Designing a nanobody against a Fretibacterium toxin-antitoxin protein

The binder covers a surface where a strand and two helices lie together, with greasy side chains in the middle and charged ones around the rim. The target is the cytotoxic translational repressor of a Fretibacterium toxin-antitoxin system, and the binder is a 124-residue nanobody that reaches it through its CDR1 and CDR3 loops.

Target sequence: MMWTVTVMPTAEKQLARIPNPDKGRILAAIVALEDGIEGRDVRPLAGGRDYRLRVGKWRVLMDVDDENLAIYINRVGPRGDVYK

Starting nanobody: QVQLQESGGGLVQPGGSLRLSCAASGRTASLNYMGWFRQAPGKGREFVASIKWSDGSTDYTDSVKGRFTISRDNAKNTMYLQMNNLKPEDTATYYCARSLVRLADLDNYDIIHWGQGTQVTVSS

Backbone model:
């Protein structure tokens, strides 16, 4: 079952500031979410639809909509900063 | 997986026209951004044009503005590049690409989904 993944404007700007090779690693991990979150380094953040994907020292905050098979990438940043 | 296949390349005279196509297959529910890069012999792969799949907004490198037009057919999951007033410096292998983010902002190494390429040769 295939998921749609959308990188939202804030996350896109945050990604643009991340130097390679970390930017490439993060983008590859986000593309992989098109196959779903099962078996990936993903944890829920609350009882809702909010999750975080870990890529090394980076965190990807995302909204997972099971009903529509859609993932929205909302923020990308270092572990200490991404939750702000 | 998204699979990309280019077609429409060929040999044309300066001033001529070609239309390239890139058909997407496999995972096509959301293509996000698609675009064209080109690589001349002995040079790196460079950005040419891109289109945002959801709204049709476009980006072009300066050297092709006014001559090239990118478009898409959403029903066919196909992107096109109409190339008019072709010049010898447009000679290159043209590659189709797909990304979750704007292609104009990426290094080539940030792009995961590429086609195999189609040759465009502009020669007298």
């Amino acid at each position: 079952m295939m998921w749609t993944v959308t990188v939202m404007p804030t996350a896109e700007k945050q990604l643009a500031r991340i130097p390679n090779p970390d930017k490439g690693r993060i983008l590859a991990a986000i593309v992989a979410l098109e196959d779903g979150i099962e078996g990936r380094d993903v944890r829920p953040l609350a009882g809702g639809r909010d999750y975080r994907l870990r890529v090394g020292k980076w965190r990807v905050l995302m909204d997972v909509d099971d009903e529509n098979l859609a993932i929205y990438i909302n923020r990308v940043g270092p572990r200490g900063d991404v939750y702000k | 997986q998204v699979q990309l296949q280019e077609s429409g390349g060929g040999l044309v005279q300066p001033g001529g026209s070609l239309r390239l196509s890139c058909a997407a297959s496999g995972r096509t529910a959301s293509l996000n951004y698609m675009g064209w890069f080109r690589q001349a012999p002995g040079k790196g792969r460079e950005f040419v044009a891109s289109i945002k799949w959801s709204d049709g907004s476009t980006d072009y490198t300066d050297s092709v503005k006014g001559r090239f037009t990118i478009s898409r057919d959403n029903a066919k999951n196909t992107m096109y590049l109409q190339m008019n007033n072709l010049k010898p410096e447009d000679t290159a292998t043209y590659y189709c690409a797909r990304s979750l983010v704007r292609l104009a902002d990426l290094d080539n190494y940030d792009i995961i989904h590429w086609g195999q390429g189609t040759q465009v040769t502009v020669s007298s």

Numbering runs sequentially along each chain, not by an antibody scheme. Every structure here is a prediction, and every binding outcome is inferred from one, with nothing measured. All mutations are in the binder, and each trial is compared with the baseline, the best design so far.

1. What do R27I, V101K and D110H do together? Arg27 in CDR1 forms a salt bridge with target Glu34. In CDR3, Val101 rests against target Val7, Glu12 and Leu27, and Asp110 pairs with target Lys23. Result: Computed binding goes down sharply, and the starting design remains the baseline. No reliable bound arrangement emerges. Removing two salt bridges while putting a charge on a greasy patch could explain this.

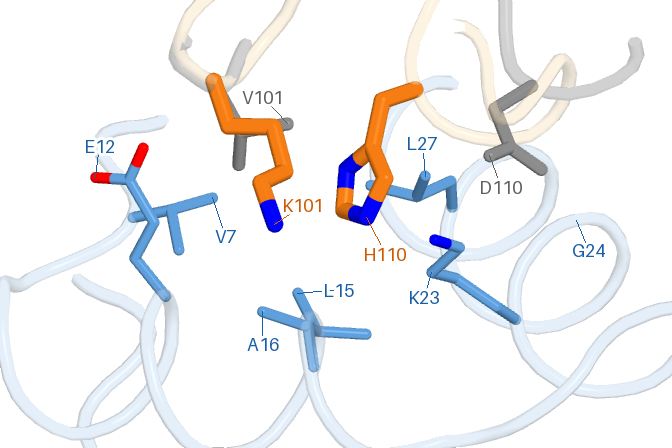
D110H and V101K, overlaid on the baseline pose near target Val7, Lys23 and Leu27, with old side chains gray, new ones orange and target residues blue. Dashes in these pictures mark polar contacts in a single prediction; some don't hold up in repeat predictions, and the text doesn't count them.

2. How does the binder fare with R27L, R98W and R102N? Arg27 and CDR3's Arg98 both pair with target Glu34, while the backbone of Arg102 hydrogen-bonds to target Glu12. Result: There is a large drop in computed binding, and the model cannot place the binder with confidence. Glu34 probably suffers from losing both positive partners.

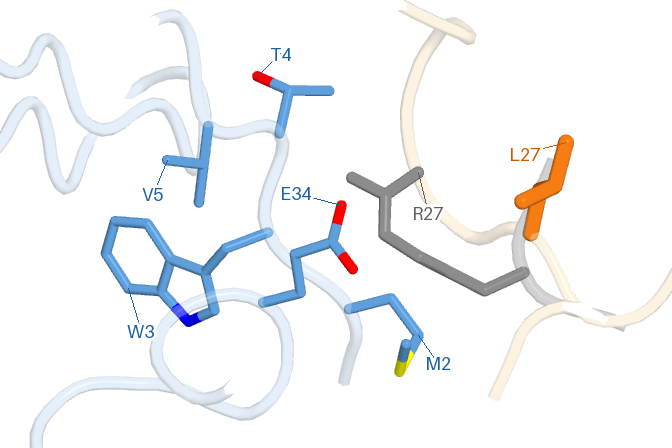
R27L, overlaid on the baseline pose beside target Met2, Trp3 and Glu34.

3. What follows from N32K, D55S and D105L? Asn32 in CDR1 hydrogen-bonds to the backbone of target Val5, Asp55 in CDR2 has no lasting contact, and Asp105 in CDR3 sits near the like charge of target Glu12. Result: Computed binding goes up, and all three mutations enter the baseline. Lys32 hydrogen-bonds to target Thr6, Leu105 lies against target Glu12 and Ala16, and Ser55 stays clear. Binder Arg102 gains a salt bridge to Glu12. Relief of charge repulsion is a plausible contributor, though no mutation is tested alone.

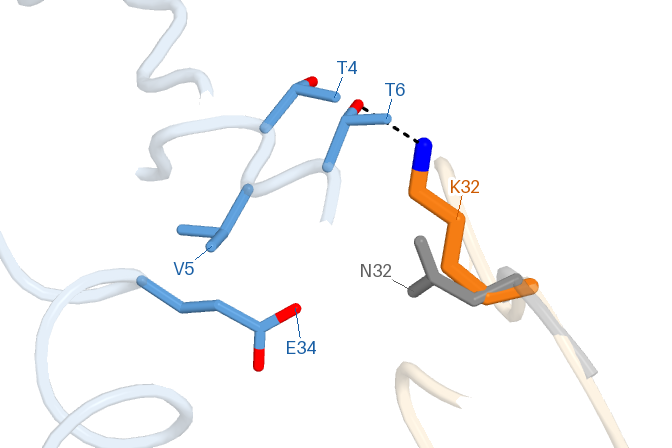
N32K beside target Thr4, Val5 and Thr6.

4. What about R27H with A104L? In this baseline, Arg27 touches target Met2, hydrogen-bonds to the backbone of Glu34 and pairs with Asp35. Binder Ala104 makes no steady contact. Result: The pair is carried forward, as computed binding goes up. His27 nestles against target Met2 and Glu34 and hydrogen-bonds to the Trp3 backbone, while binder Lys32 settles against target Thr6. A compact polar ring may suit this edge of the strand. Leu104 stays off the target, so its share is unclear.

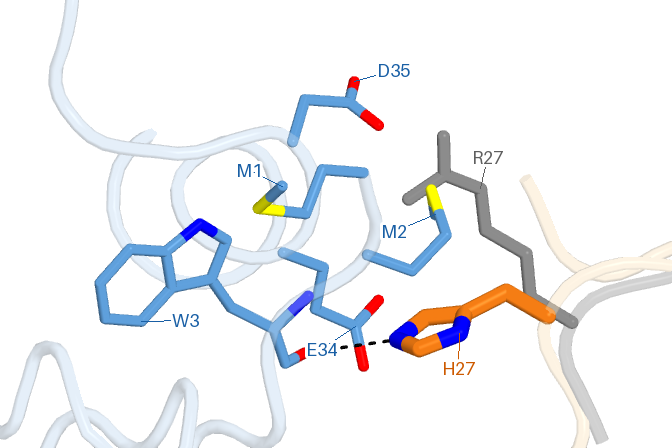
R27H among target Met2, Trp3, Glu34 and Asp35.

5. Where do Y33G and D110S lead? Tyr33 in CDR1 only grazes target Glu12. Asp110 hydrogen-bonds to target Asn20, pairs with Lys23 and touches Leu27. Result: Computed binding goes down steeply, with no dependable placement of the binder. Serine cannot supply the charge that meets Lys23, and glycine in place of an aromatic ring may loosen CDR1.

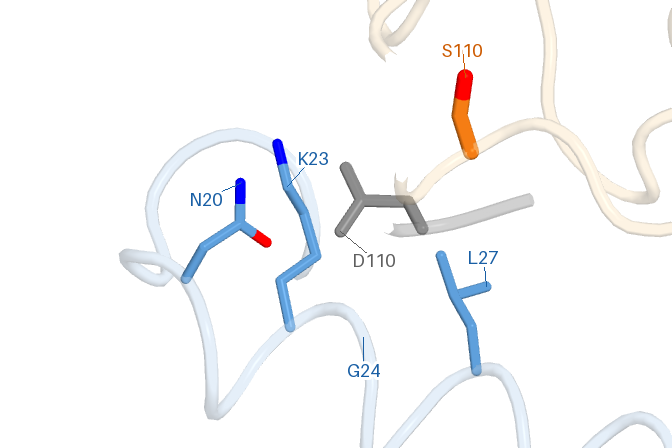
D110S near target Asn20, Lys23 and Leu27.

6. What is the effect of H27V and K32T? His27 contacts target Met2, Trp3 and Glu34, and Lys32 holds target Thr6. Result: Down goes computed binding, by a wide margin. Val27 merely brushes target Met2, and Thr32 finds no lasting partner. These short, branched side chains seem unable to keep CDR1 against the strand.

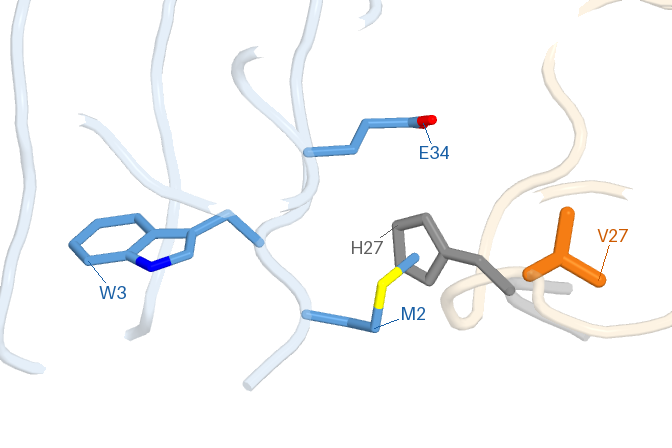
H27V beside target Met2, Trp3 and Glu34.

7. How do N108G, Y109R and D110E play out in CDR3? Asn108 and Tyr109 have no steady contacts, while Asp110 engages target Asn20, Lys23 and Leu27. Result: Computed binding goes up, making this the new baseline. Glu110 keeps the hydrogen bond to target Asn20 and the salt bridge to Lys23, and now lies along Asn20 and Gly24 instead of Leu27. Arg109 also leans on Asn20, while Gly108 makes no contact. The longer acid may fit better, but the gain belongs to the set.

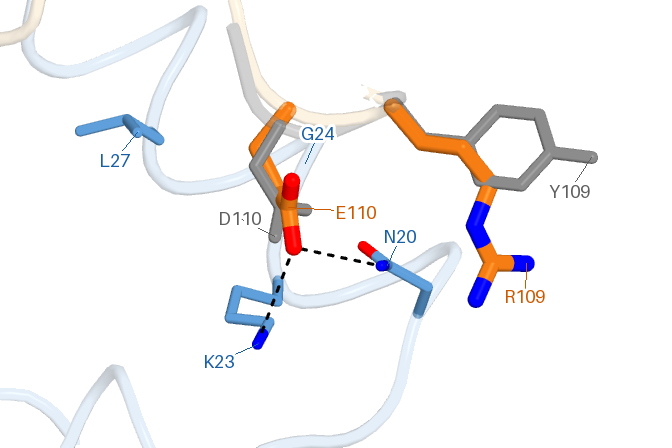
D110E and Y109R near target Asn20, Lys23 and Gly24.

8. What happens with R98A, L100G and D107H? Arg98 pairs with target Glu34, Leu100 sits among target Val5, Ile30 and Val31, and Asp107 skims target Asn20. Result: The binder has no trustworthy pose, and computed binding goes far down. A likely cause is that glycine leaves the greasy patch uncovered while alanine gives up the neighbouring salt bridge.

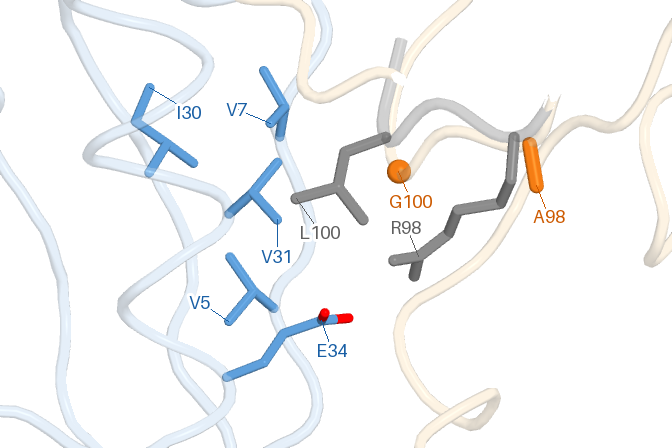
L100G and R98A, overlaid on the baseline pose by target Val5, Ile30, Val31 and Glu34.

9. What comes of L105S and E110D? Leu105 touches target Glu12 and Ala16, and its backbone hydrogen-bonds to Lys23. Glu110 engages target Asn20, Lys23 and Gly24. Result: Computed binding goes down, so the baseline stands. Asp110 keeps the hydrogen bond and salt bridge, but Ser105 only grazes target Lys23. Binder Leu106 leaves target Leu27, although binder Ile112 picks up target Val31. Less greasy contact, the shorter acid or both may be responsible.

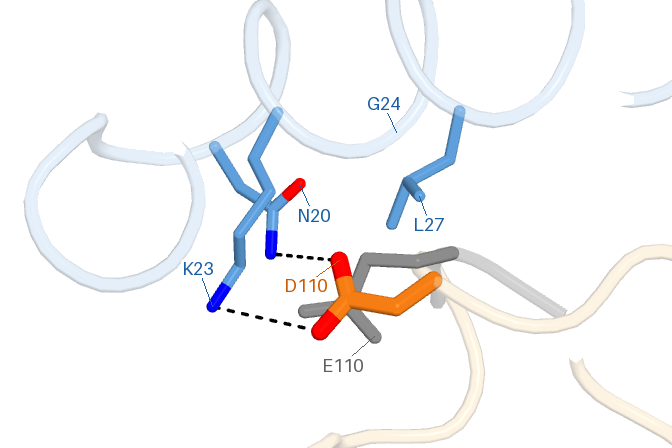
E110D near target Asn20, Lys23, Gly24 and Leu27.

10. How about L106V with E110P? Leu106 rests on target Leu27, and Glu110 bonds to target Asn20 and Lys23. Result: This pair sends computed binding down heavily. Val106 makes only faint contact, with target Lys23. Pro110 touches that lysine too but forms neither the salt bridge nor the hydrogen bond, and its rigid ring may also distort the loop.

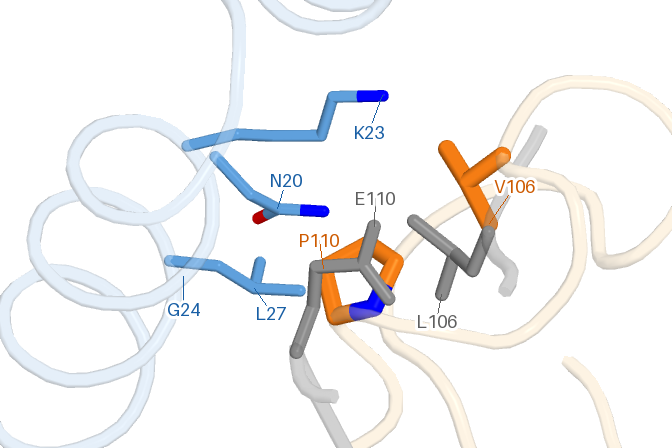
E110P and L106V beside target Asn20, Lys23 and Leu27.

11. What do H27F, L100V and E110W bring? His27 hydrogen-bonds to the backbone of target Trp3, Leu100 covers target Val5, Ile30 and Val31, and Glu110 pairs with target Lys23. Result: Computed binding goes down a long way, and the complex is too uncertain to read contacts from. Phenylalanine lacks histidine's hydrogen-bonding nitrogens, valine has less reach than leucine, and tryptophan is bulky and uncharged. Any of these could matter.

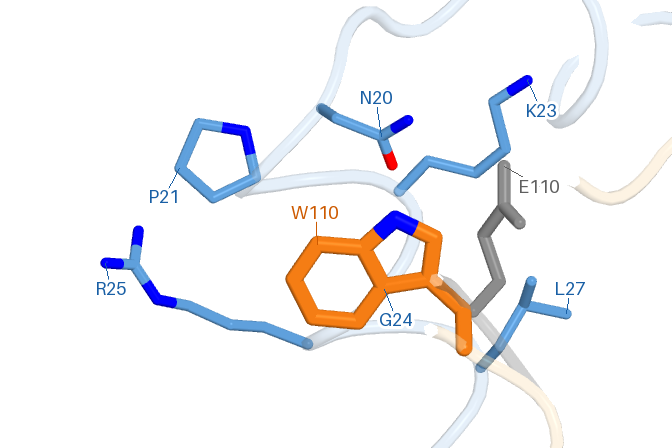
E110W near target Asn20, Lys23 and Gly24.

12. What if E110W comes with L100E and R109V? Glu110 and Arg109 both meet target Asn20, with Glu110 also holding Lys23, and Leu100 lies on the greasy patch around target Ile30. Result: No convincing pose forms, and computed binding goes down markedly. Besides the loss of the acid at 110, burying Glu100 among hydrophobic residues near target Glu34 is probably costly.

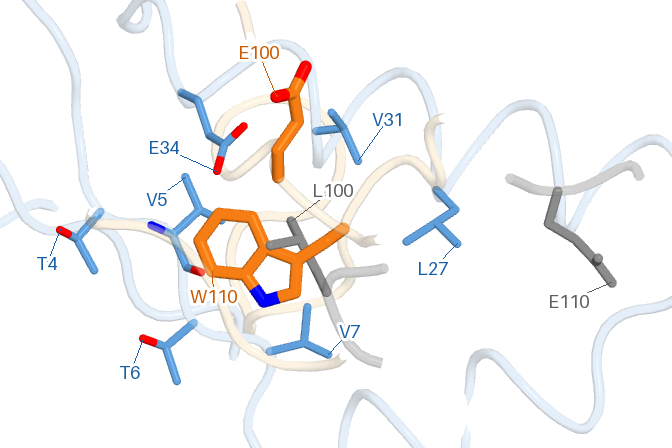
E110W and L100E, overlaid on the baseline pose, with target Val5, Val7, Val31 and Glu34.

13. How does the design respond to R98Q and S99G? Arg98 forms its salt bridge with target Glu34, and Ser99 lightly touches target Leu27. Result: The drop in computed binding is large. Neither new residue holds the target. Binder Glu110 gains contact with target Leu27, but in CDR1, His27 loses target Trp3 and Glu34, and Lys32 fits less closely against Thr6. This suggests that the salt bridge, or a firm base to CDR3, helps position both loops.

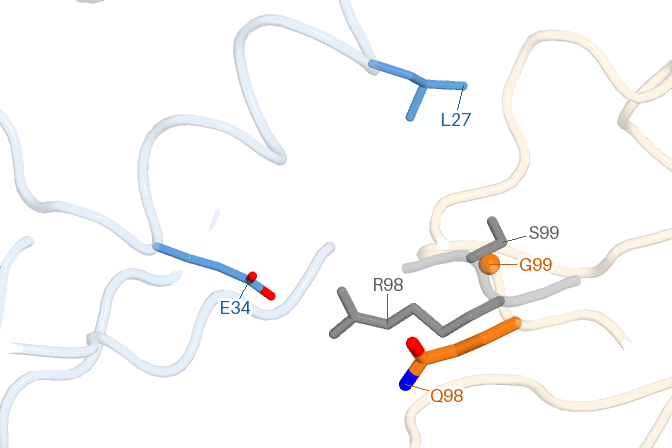
R98Q and S99G near target Leu27 and Glu34.

14. What changes with H27R, S99R and R102F? His27 lies by target Met2, Trp3 and Glu34, Ser99 skims target Leu27, and Arg102 pairs with target Glu12. Result: Computed binding goes down severely, leaving no credible pose. Earlier baselines accommodate Arg27, so suspicion falls more on crowding by Arg99 or on an aromatic ring facing the acidic Glu12.

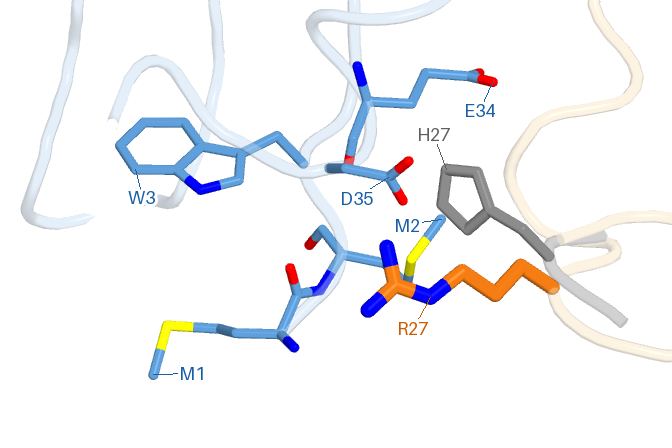
H27R, overlaid on the baseline pose near target Met2, Glu34 and Asp35.

15. What do K32S, V101F and D107S add up to? Lys32 bonds to target Thr6, Val101 fits among target Val7, Glu12 and Leu27, and Asp107 brushes target Asn20. Result: They take computed binding down substantially. Ser32 loses its hold, Ser107 still only brushes Asn20, and Phe101 lies against target Glu12 and Ala16. Binder Leu100 loses target Ile30, and binder Arg102 loses its backbone bond to Glu12. The ring may be too big for valine's niche, displacing its neighbours.

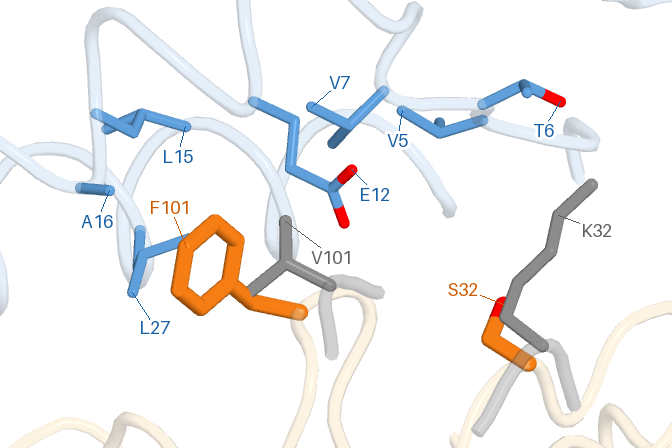
V101F and K32S with target Thr6, Val7, Glu12 and Ala16.

16. What is the outcome of R102G with L105F? Arg102 holds target Glu12 by a salt bridge and a backbone hydrogen bond, while Leu105 contacts target Glu12, Ala16 and Lys23. Result: Computed binding stays about level, and the baseline is kept. Gly102 retains the backbone bond, but Phe105 only grazes target Lys23 and binder Leu106 leaves target Leu27. New contacts from binder Glu110 to target Leu27 and binder Ile112 to target Val31 may compensate. The Arg102 side chain appears dispensable here.

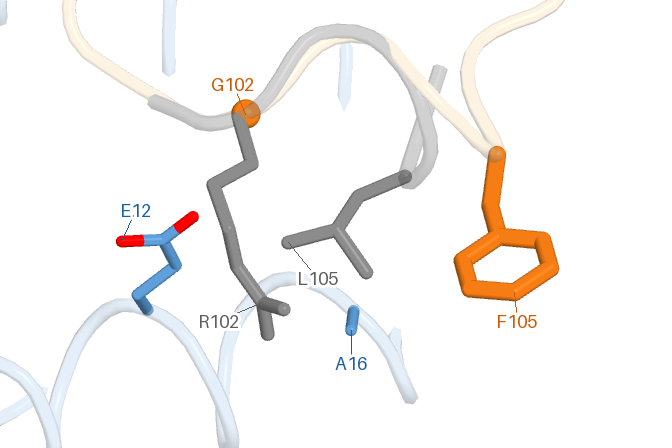
L105F and R102G beside target Glu12 and Ala16.

The best design overall comes from trial 7 and carries R27H, N32K, D55S, A104L, D105L, N108G, Y109R and D110E. Its computed binding is far above that of the start, and its interface is predicted with confidence.

Final nanobody: QVQLQESGGGLVQPGGSLRLSCAASGHTASLKYMGWFRQAPGKGREFVASIKWSSGSTDYTDSVKGRFTISRDNAKNTMYLQMNNLKPEDTATYYCARSLVRLLLLDGREIIHWGQGTQVTVSS

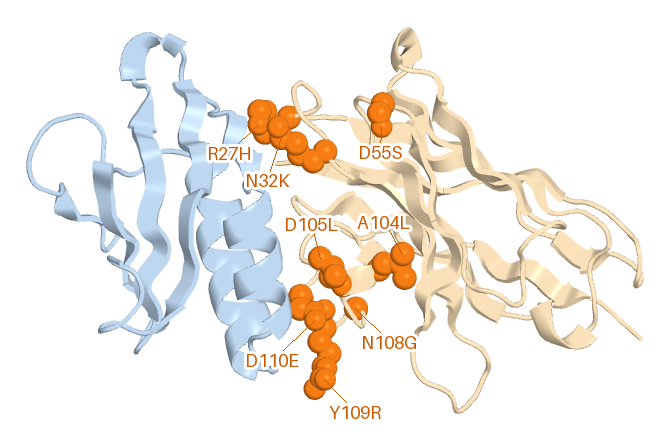
The whole final complex, with the target pale blue, the binder pale orange and side chains that differ from the start as orange spheres.

What does this target want from a binder? Since mutations always come in groups, the preferences are inferences. The predictions favor a hydrophobic centre, with binder Leu100 on target Val5, Ile30 and Val31, a small Val101 between target Val7 and Leu27, and binder Leu106 and Ile112 on target Leu27 and Ala28 respectively.

Around that centre they favor matched charges: binder Arg98 facing target Glu34, and an acid at binder position 110, perhaps best glutamate, facing target Asn20 and Lys23. Near target Glu12, they favor an uncharged, greasy residue at binder position 105 and a backbone hydrogen bond from 102. In CDR1, they favor His27 and Lys32, which hydrogen-bond to target Trp3 and Thr6.

The predictions argue against losing the binder's charge at 98 or 110, shrinking or charging Leu100, and enlarging Val101. They also disfavor purely hydrophobic side chains at binder position 27, and serine or threonine at 32.